The binder covered a long stretch of its target, a YbgC/FadM family acyl-CoA thioesterase from a Myxococcales bacterium. That surface combined the exposed edge of a beta sheet, a neighboring helical face and a hydrophobic patch bordered by charged residues.

Target sequence: MSGAFRSRRSSHAVRVRYADTDQAAVVHHAAYLAFLEAARIEHFRAHGFDYAAFEAATRTGLPVVELRVRYRSPARFDDALEVETSTAAVTRFSMWIEGTVRRGHVVLVESKVRLACVDMGTERPSRLPRELLDACLEPGWEL

The starting minibinder, 65 residues long: VVVPLPLLEAVAERPVRELERRGLKSLVLRARVEADGRERPITVRAEADRNTVEVRVSGLAPDIQ

Structure prediction before any mutation:
Amino acid sequence: MSGAFRSRRSSHAVRVRYADTDQAAVVHHAAYLAFLEAARIEHFRAHGFDYAAFEAATRTGLPVVELRVRYRSPARFDDALEVETSTAAVTRFSMWIEGTVRRGHVVLVESKVRLACVDMGTERPSRLPRELLDACLEPGWEL
Amino acid sequence: VVVPLPLLEAVAERPVRELERRGLKSLVLRARVEADGRERPITVRAEADRNTVEVRVSGLAPDIQ
């Protein structure tokens, strides 16, 4: 398939704390979004993209424009989770990032987020930085 | 990269709670949420299938293709 890229993949470990849970020691739905966010930031960092430094230096951000999350099974206090991150689709201005929360071989939560690159002051689109694409995609990618 | 903290209740907790409370298989919520001093309309669609709940959210930031 012409124009295909190969995503890099990363895994980020999480130990569920009581702060992540509701009254029944079950992880509340919003906590999964925080796990997935942390995993995305570490995914970028693993291949040299420091998002915080990029945002500060360029005043360009990567807001979440769209979110899809599927809650399949709950996690509980003290579960050992792995959050896997990869890139599902890319344009010049936005990218879909997949995140999966698993406990061992069991998939608990699946997500996709669309990040868009924007000037934070004007909210006008900006191209995805090459450094970000290099951090998320295997060498040899073309858009 | 992040969903702002003020939006987490509206995009994660409320849709699931409303599906359960109302005994529904699906719902659409339209809410106005404040972030960065701006009020934004968001649309949340939630669907339940067996033990799985899927939530889709749009309007979190200006739409860019």
């Amino acid at each position: 398939m012409s124009g295909a890229f190969r995503s890099r993949r990363s895994s980020h470990a999480v130990r569920v704390r009581y702060a992540d849970t509701d009254q029944a020691a079950v992880v509340h739905h919003a906590a999964y979004l925080a796990f997935l966010e942390a995993a995305r930031i570490e995914h970028f960092r693993a291949h040299g993209f420091d998002y915080a430094a990029f945002e500060a230096a360029t005043r360009t951000g990567l807001p979440v424009v769209e979110l899809r999350v599927r809650y399949r099974s709950p996690a509980r206090f003290d579960d050992a989770l792995e959050v896997e991150t990869s890139t599902a689709a890319v344009t010049r201005f936005s990218m879909w990032i997949e995140g999966t929360v698993r406990r061992g071989h069991v998939v608990l939560v699946e997500s996709k987020v669309r990040l868009a690159c924007v000037d934070m002051g004007t909210e006008r689109p900006s191209r995805l930085p090459r450094e970000l694409l290099d951090a998320c995609l295997e060498p040899g990618w073309e858009l | 990269v992040v969903v702002p903290l003020p939006l987490l209740e509206a995009v994660a907790e409320r849709p699931v709670r409303e599906l359960e409370r109302r005994g529904l298989k699906s719902l659409v919520l339209r809410a106005r949420v404040e972030a960065d001093g701006r009020e934004r309309p968001i649309t949340v669609r939630a669907e339940a299938d067996r033990n799985t709940v899927e939530v889709r959210v749009s309007g979190l930031a200006p739409d860019i293709q």

In the starting model, the binder's third strand paired with the sheet edge, its N-terminus and helix lay along the helical face, and its C-terminal tail reached the hydrophobic patch. Each design added mutations to the incumbent, the best binder up to that point. All structures and outcomes were computed rather than measured, with each mutation's effect inferred from a prediction of the complex.

## Design 1: Position 57

Val57 to Thr left predicted affinity about the same, and the incumbent stayed. This third-strand residue kept its backbone hydrogen bond with the target's Leu67 but stopped packing against it. Threonine resembles valine in shape, and preserving the strand pairing may have been enough.

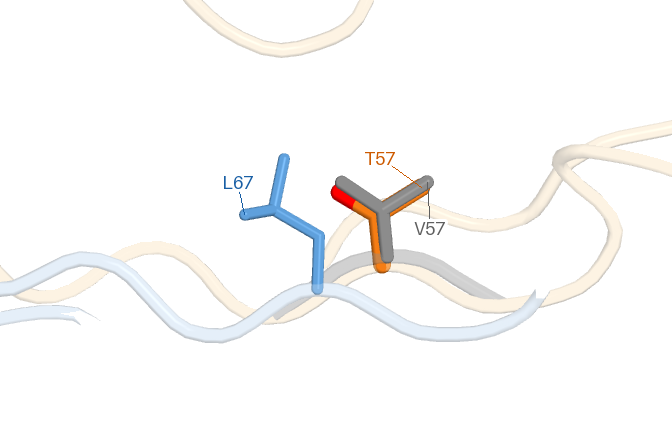
Val57 to Thr beside the target's Leu67, with the old side chain in gray, the new one in orange and target residues in blue. These views use one predicted model apiece and draw its polar contacts as dashes; the discussion ignores those that don't recur across predictions.

## Design 2: Position 52

Thr52 to Ile raised predicted affinity and was carried forward. On the third strand, threonine had touched the target's Arg70 and Arg72, whereas isoleucine touched only Arg72. A greasier side chain may have suited arginine's hydrocarbon stem, although the contacts showed no obvious gain.

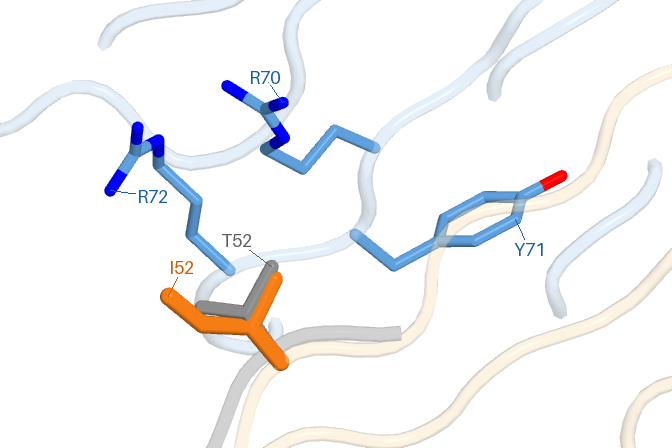
Thr52 to Ile, with the target's Arg70, Tyr71 and Arg72.

## Design 3: Positions 26, 56 and 64

Ser26 to Arg, Arg56 to Glu and Ile64 to Phe together made the modelled interaction much weaker. Position 26, on the first strand, had no steady target contact either way. On the third strand, Glu56 formed a salt bridge with the target's Arg68, while in the tail Phe64 exchanged the target's Phe93 for Val65. This design alone could not separate their effects.

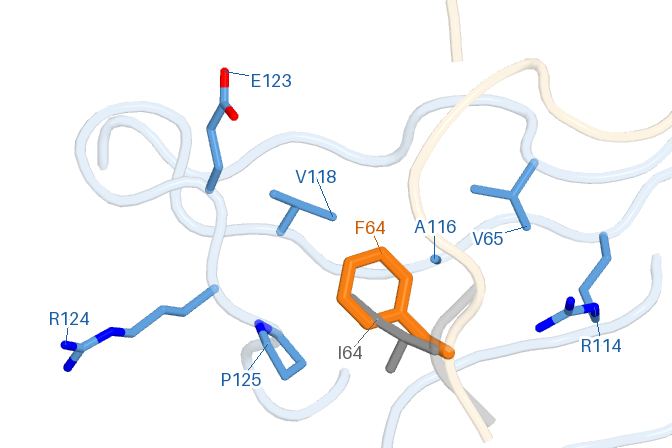
Ile64 to Phe among the target's Val65, Arg114, Ala116, Val118 and Pro125.

## Design 4: Position 35

Ala35 to Val was predicted to strengthen binding, and it joined Ile52 in the incumbent. Neither side chain at this first-strand site made steady contact with the target, though the binder's Glu13 regained a contact with the target's His28. Valine favors beta strands, so the benefit may have come through the binder's own fold.

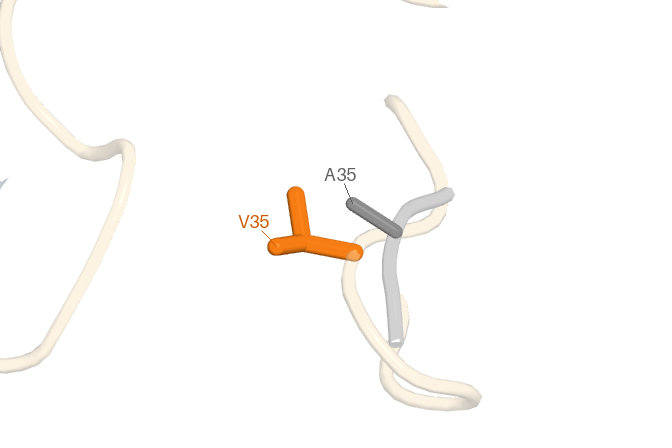
Ala35 to Val, with no target residue near enough to be drawn.

## Design 5: Position 56

With Arg56 to Glu alone, predicted affinity fell sharply. Arginine had rested against the target's Arg68 despite their like charges, and glutamate turned that pairing into a salt bridge. Elsewhere, however, the binder's Arg38 lost hydrogen bonds to the target's backbone at Met120 and Gly121, and the binder's Gly59 lost its backbone bond to the target's Val65. Those losses may have outweighed the local attraction.

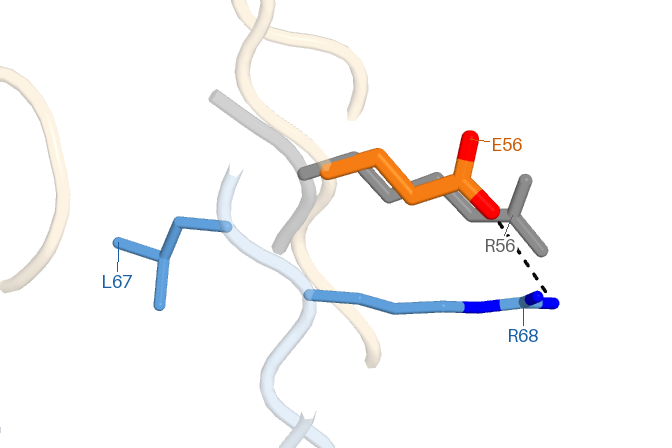
Arg56 to Glu next to the target's Leu67 and Arg68.

## Design 6: Positions 16, 38 and 64

Combining Val16 to Pro, Arg38 to Lys and Ile64 to Val was predicted to weaken binding greatly. Pro16 still touched the target's His29, but proline tends to disrupt helices. Lys38, on the second strand, kept the salt bridge to the target's Glu123 without arginine's hydrogen bonds to the nearby backbone. The shorter Val64 no longer reached the target's Val118. Any of these could have contributed.

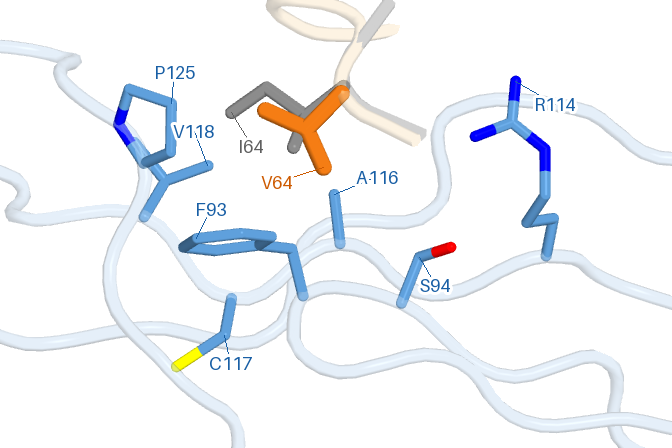
Ile64 to Val, with the target's Phe93, Ala116, Val118 and Pro125.

## Design 7: Position 54

The modelled interaction got much weaker with Glu54 to Tyr. Both side chains lay against the target's Arg70, but tyrosine removed a complementary negative charge from the third strand. The binder's Gly59 and Leu60 also lost their backbone bonds to the target's Val65, suggesting that the pairing had frayed.

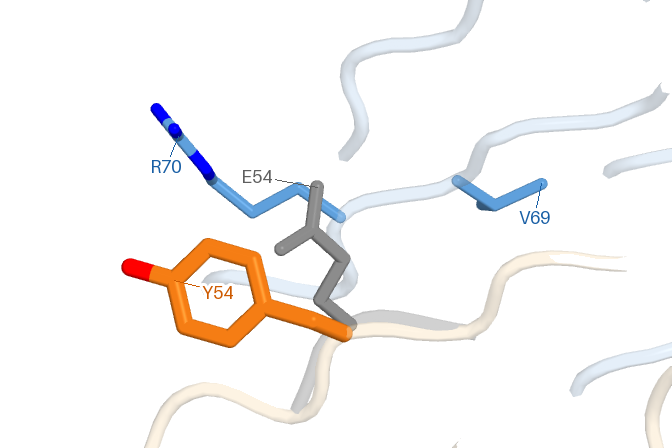
Glu54 to Tyr beside the target's Val69 and Arg70.

## Design 8: Positions 13, 34 and 54

Glu13 to Leu, Glu34 to Leu and Glu54 to Asp raised predicted affinity, and all three entered the incumbent. In the helix, Leu13 packed against the target's His29 and Ala30, where glutamate had hydrogen-bonded to their backbone. Asp54 added a salt bridge to the target's Arg70, and position 34, on the first strand, still made no steady contact. The binder's Val3 and Glu20 also gained hydrogen bonds to the target's Glu37 and His29, respectively. No single mutation could be credited from this comparison.

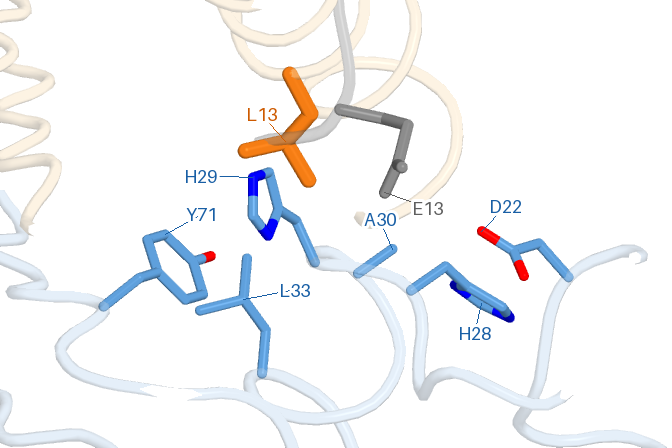
Glu13 to Leu near the target's His28, His29, Ala30 and Leu33.

## Design 9: Position 53

Val53 to Ile caused a large fall in predicted affinity. This third-strand residue kept its backbone bond with the target's Tyr71 and now packed against it too, while the binder's Glu20 lost its hydrogen bond to the target's His29. The extra bulk may have nudged the helix, though the contacts hardly explained so large a drop.

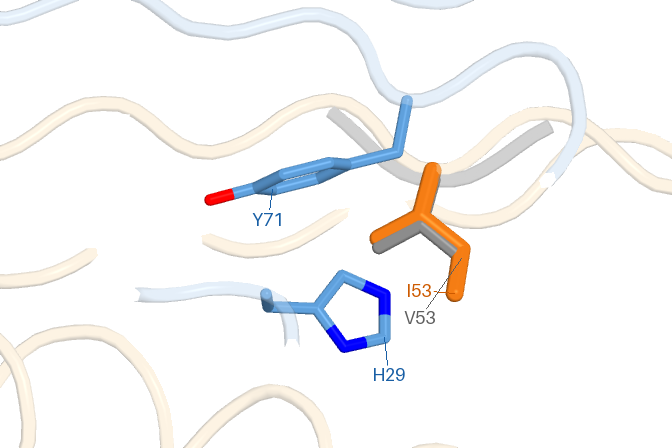
Val53 to Ile, with the target's His29 and Tyr71.

## Design 10: Position 64

On its own, Ile64 to Phe was predicted to weaken binding. The ring kept contact with the target's Ala116, Val118 and Pro125, but left Phe93 and met Arg124. The binder's neighboring Gln65 lost a hydrogen bond to the target's Ser94. A flat aromatic ring apparently fitted this patch less well than isoleucine.

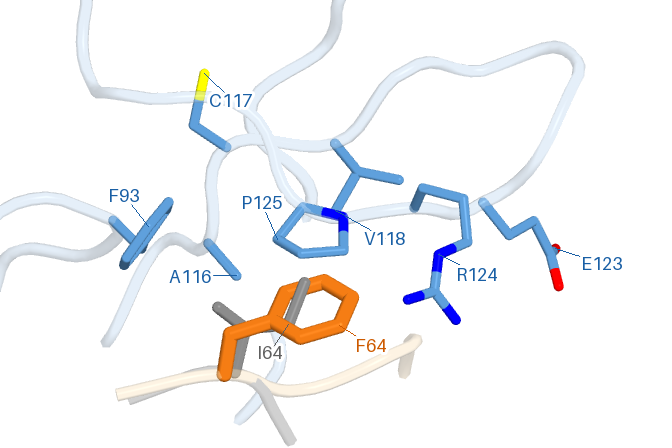
Ile64 to Phe among the target's Phe93, Ala116, Val118, Arg124 and Pro125.

## Design 11: Positions 6, 13 and 53

Pro6 to Tyr, Leu13 to Glu and Val53 to Ile left the modelled interaction far weaker. Neither residue at helix position 6 touched the target steadily. Glu13 recovered its hydrogen bonds to the target's backbone but sat near the target's like-charged Asp22. Ile53 again leaned on the target's Tyr71, and its earlier result made it a plausible contributor.

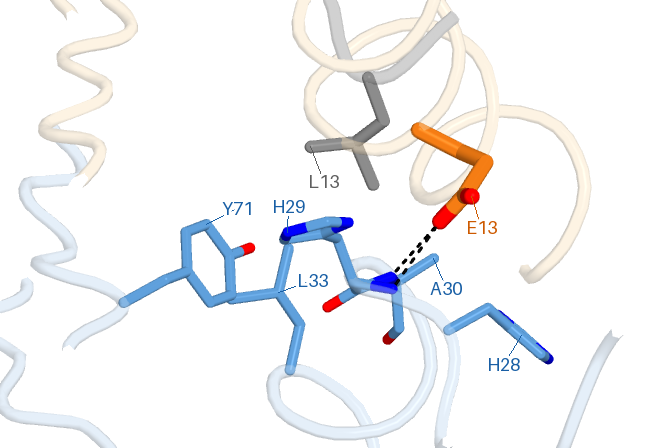
Leu13 to Glu beside the target's His28, His29 and Ala30.

## Design 12: Position 64

Predicted affinity dropped steeply with Ile64 to Thr. Threonine still touched the target's Ala116 and Pro125, but lost Phe93, Val118 and the backbone hydrogen bond to Arg114. It was probably too small and polar to seat the tail on this hydrophobic patch.

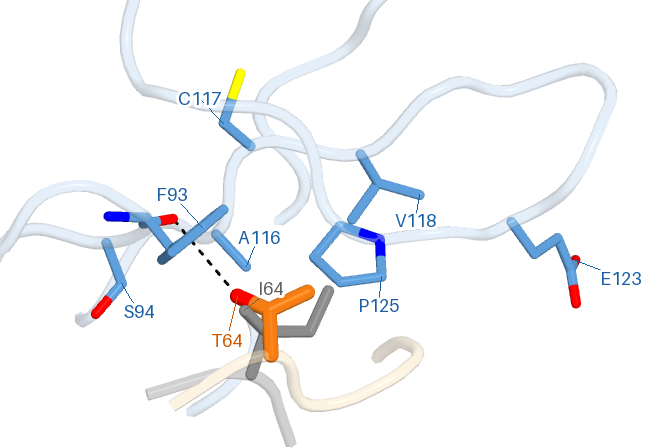
Ile64 to Thr, with the target's Phe93, Ala116, Val118 and Pro125.

## Design 13: Positions 6, 53 and 64

Together, Pro6 to Tyr, Val53 to Ile and Ile64 to Phe lowered predicted affinity. Tyr6 found no steady partner, Ile53 packed against the target's Tyr71, and Phe64 traded the target's Phe93 for Val65. The whole binder shifted, and its Val1 lost the target's Arg40, Ile41 and Phe44. The penalty was smaller than for Ile53 alone, so these effects did not simply add.

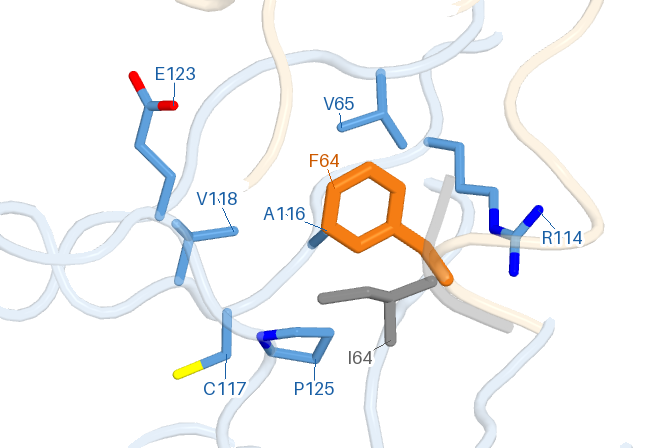
Ile64 to Phe near the target's Val65, Ala116, Val118 and Pro125.

## Design 14: Position 13

Leu13 to Glu alone made the modelled interaction weaker. Glutamate again bonded to the backbone of the target's His29 and Ala30, but gave up packing on Ala30, and the binder's Val3 and Glu20 lost their hydrogen bonds to the target. This reversal supported a role for Leu13 in the gain of design 8, perhaps through better seating of the helix.

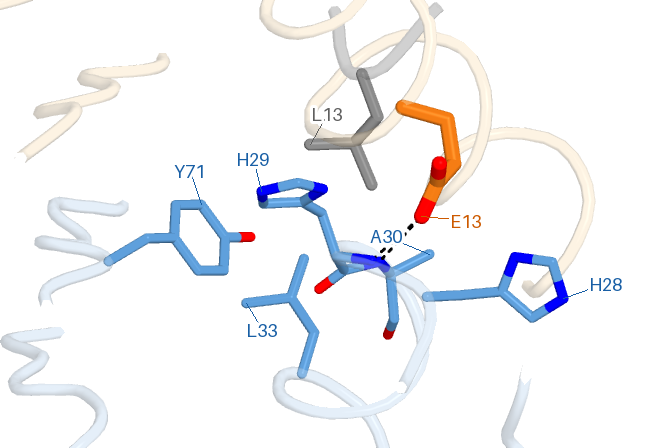
Leu13 to Glu, with the target's His28, His29, Ala30 and Tyr71.

## Design 15: Position 8

Leu8 to Gln was predicted to weaken binding substantially. Leucine had reached from the binder's helix to the target's Leu67, whereas glutamine touched Ala30 instead. The binder's Val1 also came away from the target's Arg40, Ile41 and Phe44. Losing a hydrophobic support probably unsettled the N-terminal region.

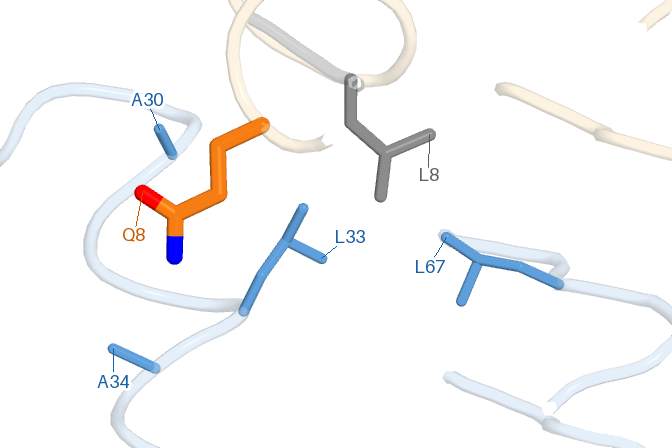
Leu8 to Gln among the target's Ala30, Leu33, Ala34 and Leu67.

## Design 16: Position 63

After Asp63 to Tyr, the modelled interaction was much weaker. Aspartate had tied the tail to the target's Arg114 through a salt bridge, while the neutral tyrosine rested on the target's Glu123. The binder's Glu20, Arg38 and Gly59 also lost hydrogen bonds to the target, suggesting that the charge pair had helped position more than the tail.

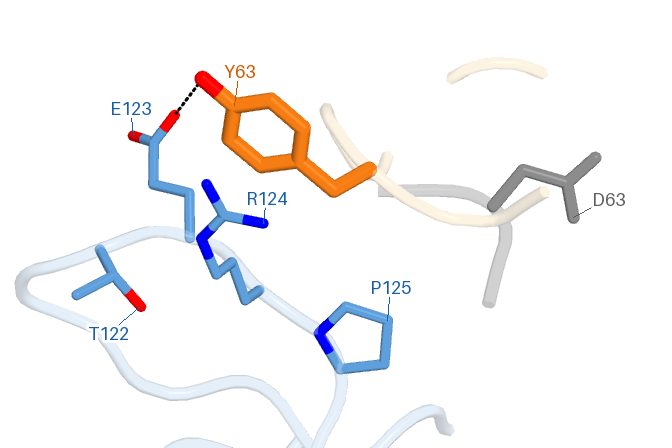
Asp63 to Tyr near the target's Thr122, Glu123, Arg124 and Pro125, with the old binder overlaid on the new pose.

## Design 17: Positions 6, 53 and 56

Pro6 to Tyr, Val53 to Ile and Arg56 to Glu sent predicted affinity far down. Tyr6 had no lasting contact, and Ile53 pressed on the target's Tyr71. Glu56 bridged to the target's Arg68 but also approached its acidic Glu66. The binder shifted, loosening the hold of its Val1. Ile53 and Glu56 had each been costly alone, so both may have contributed.

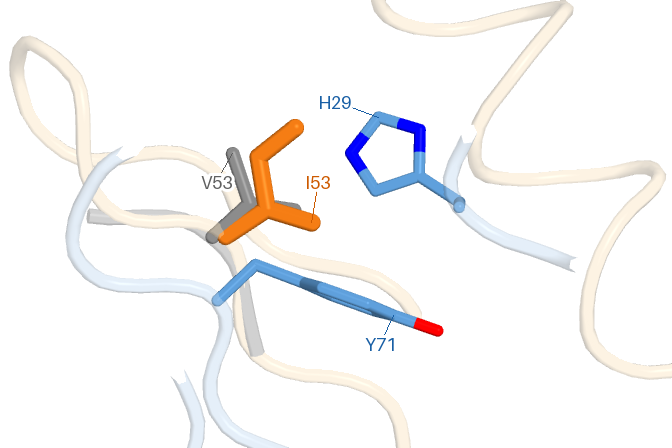
Val53 to Ile beside the target's His29 and Tyr71.

## What the predictions favored

The best binder overall was design 8, with predicted affinity far above the start. It carried Glu13 to Leu, Glu34 to Leu, Ala35 to Val, Thr52 to Ile and Glu54 to Asp.

Final sequence: VVVPLPLLEAVALRPVRELERRGLKSLVLRARVLVDGRERPITVRAEADRNIVDVRVSGLAPDIQ

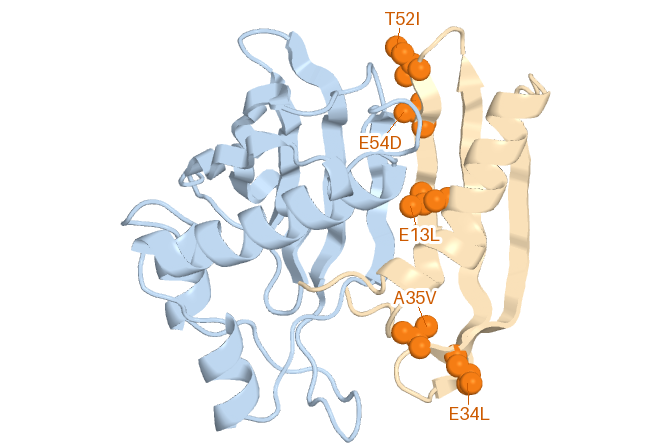
The final complex, with the target in pale blue, the binder in pale orange and side chains that differ from the start as orange spheres.

The predictions favored a binder whose residues 53 to 60 stayed paired with the target's sheet edge, from Tyr71 to Val65. Around that pairing, they preferred isoleucine at binder position 52, valine over isoleucine at 53, an acid at 54 and arginine over glutamate at 56. Away from the interface, valine beat alanine at 35.

On either side, they favored aliphatic anchors: the binder's Leu8 and Leu13 in the helix, and its Ile64 in the tail, supported by Asp63 pairing with the target's Arg114. The binder's Val1 and Arg38 also made extensive contacts, though neither was mutated alone.

The modelled results argued against polar replacements at binder positions 8, 13 and 64, and against aromatic rings at 54, 63 and 64. They also cautioned against accepting a new salt bridge or packing contact without checking what the rest of the interface had lost.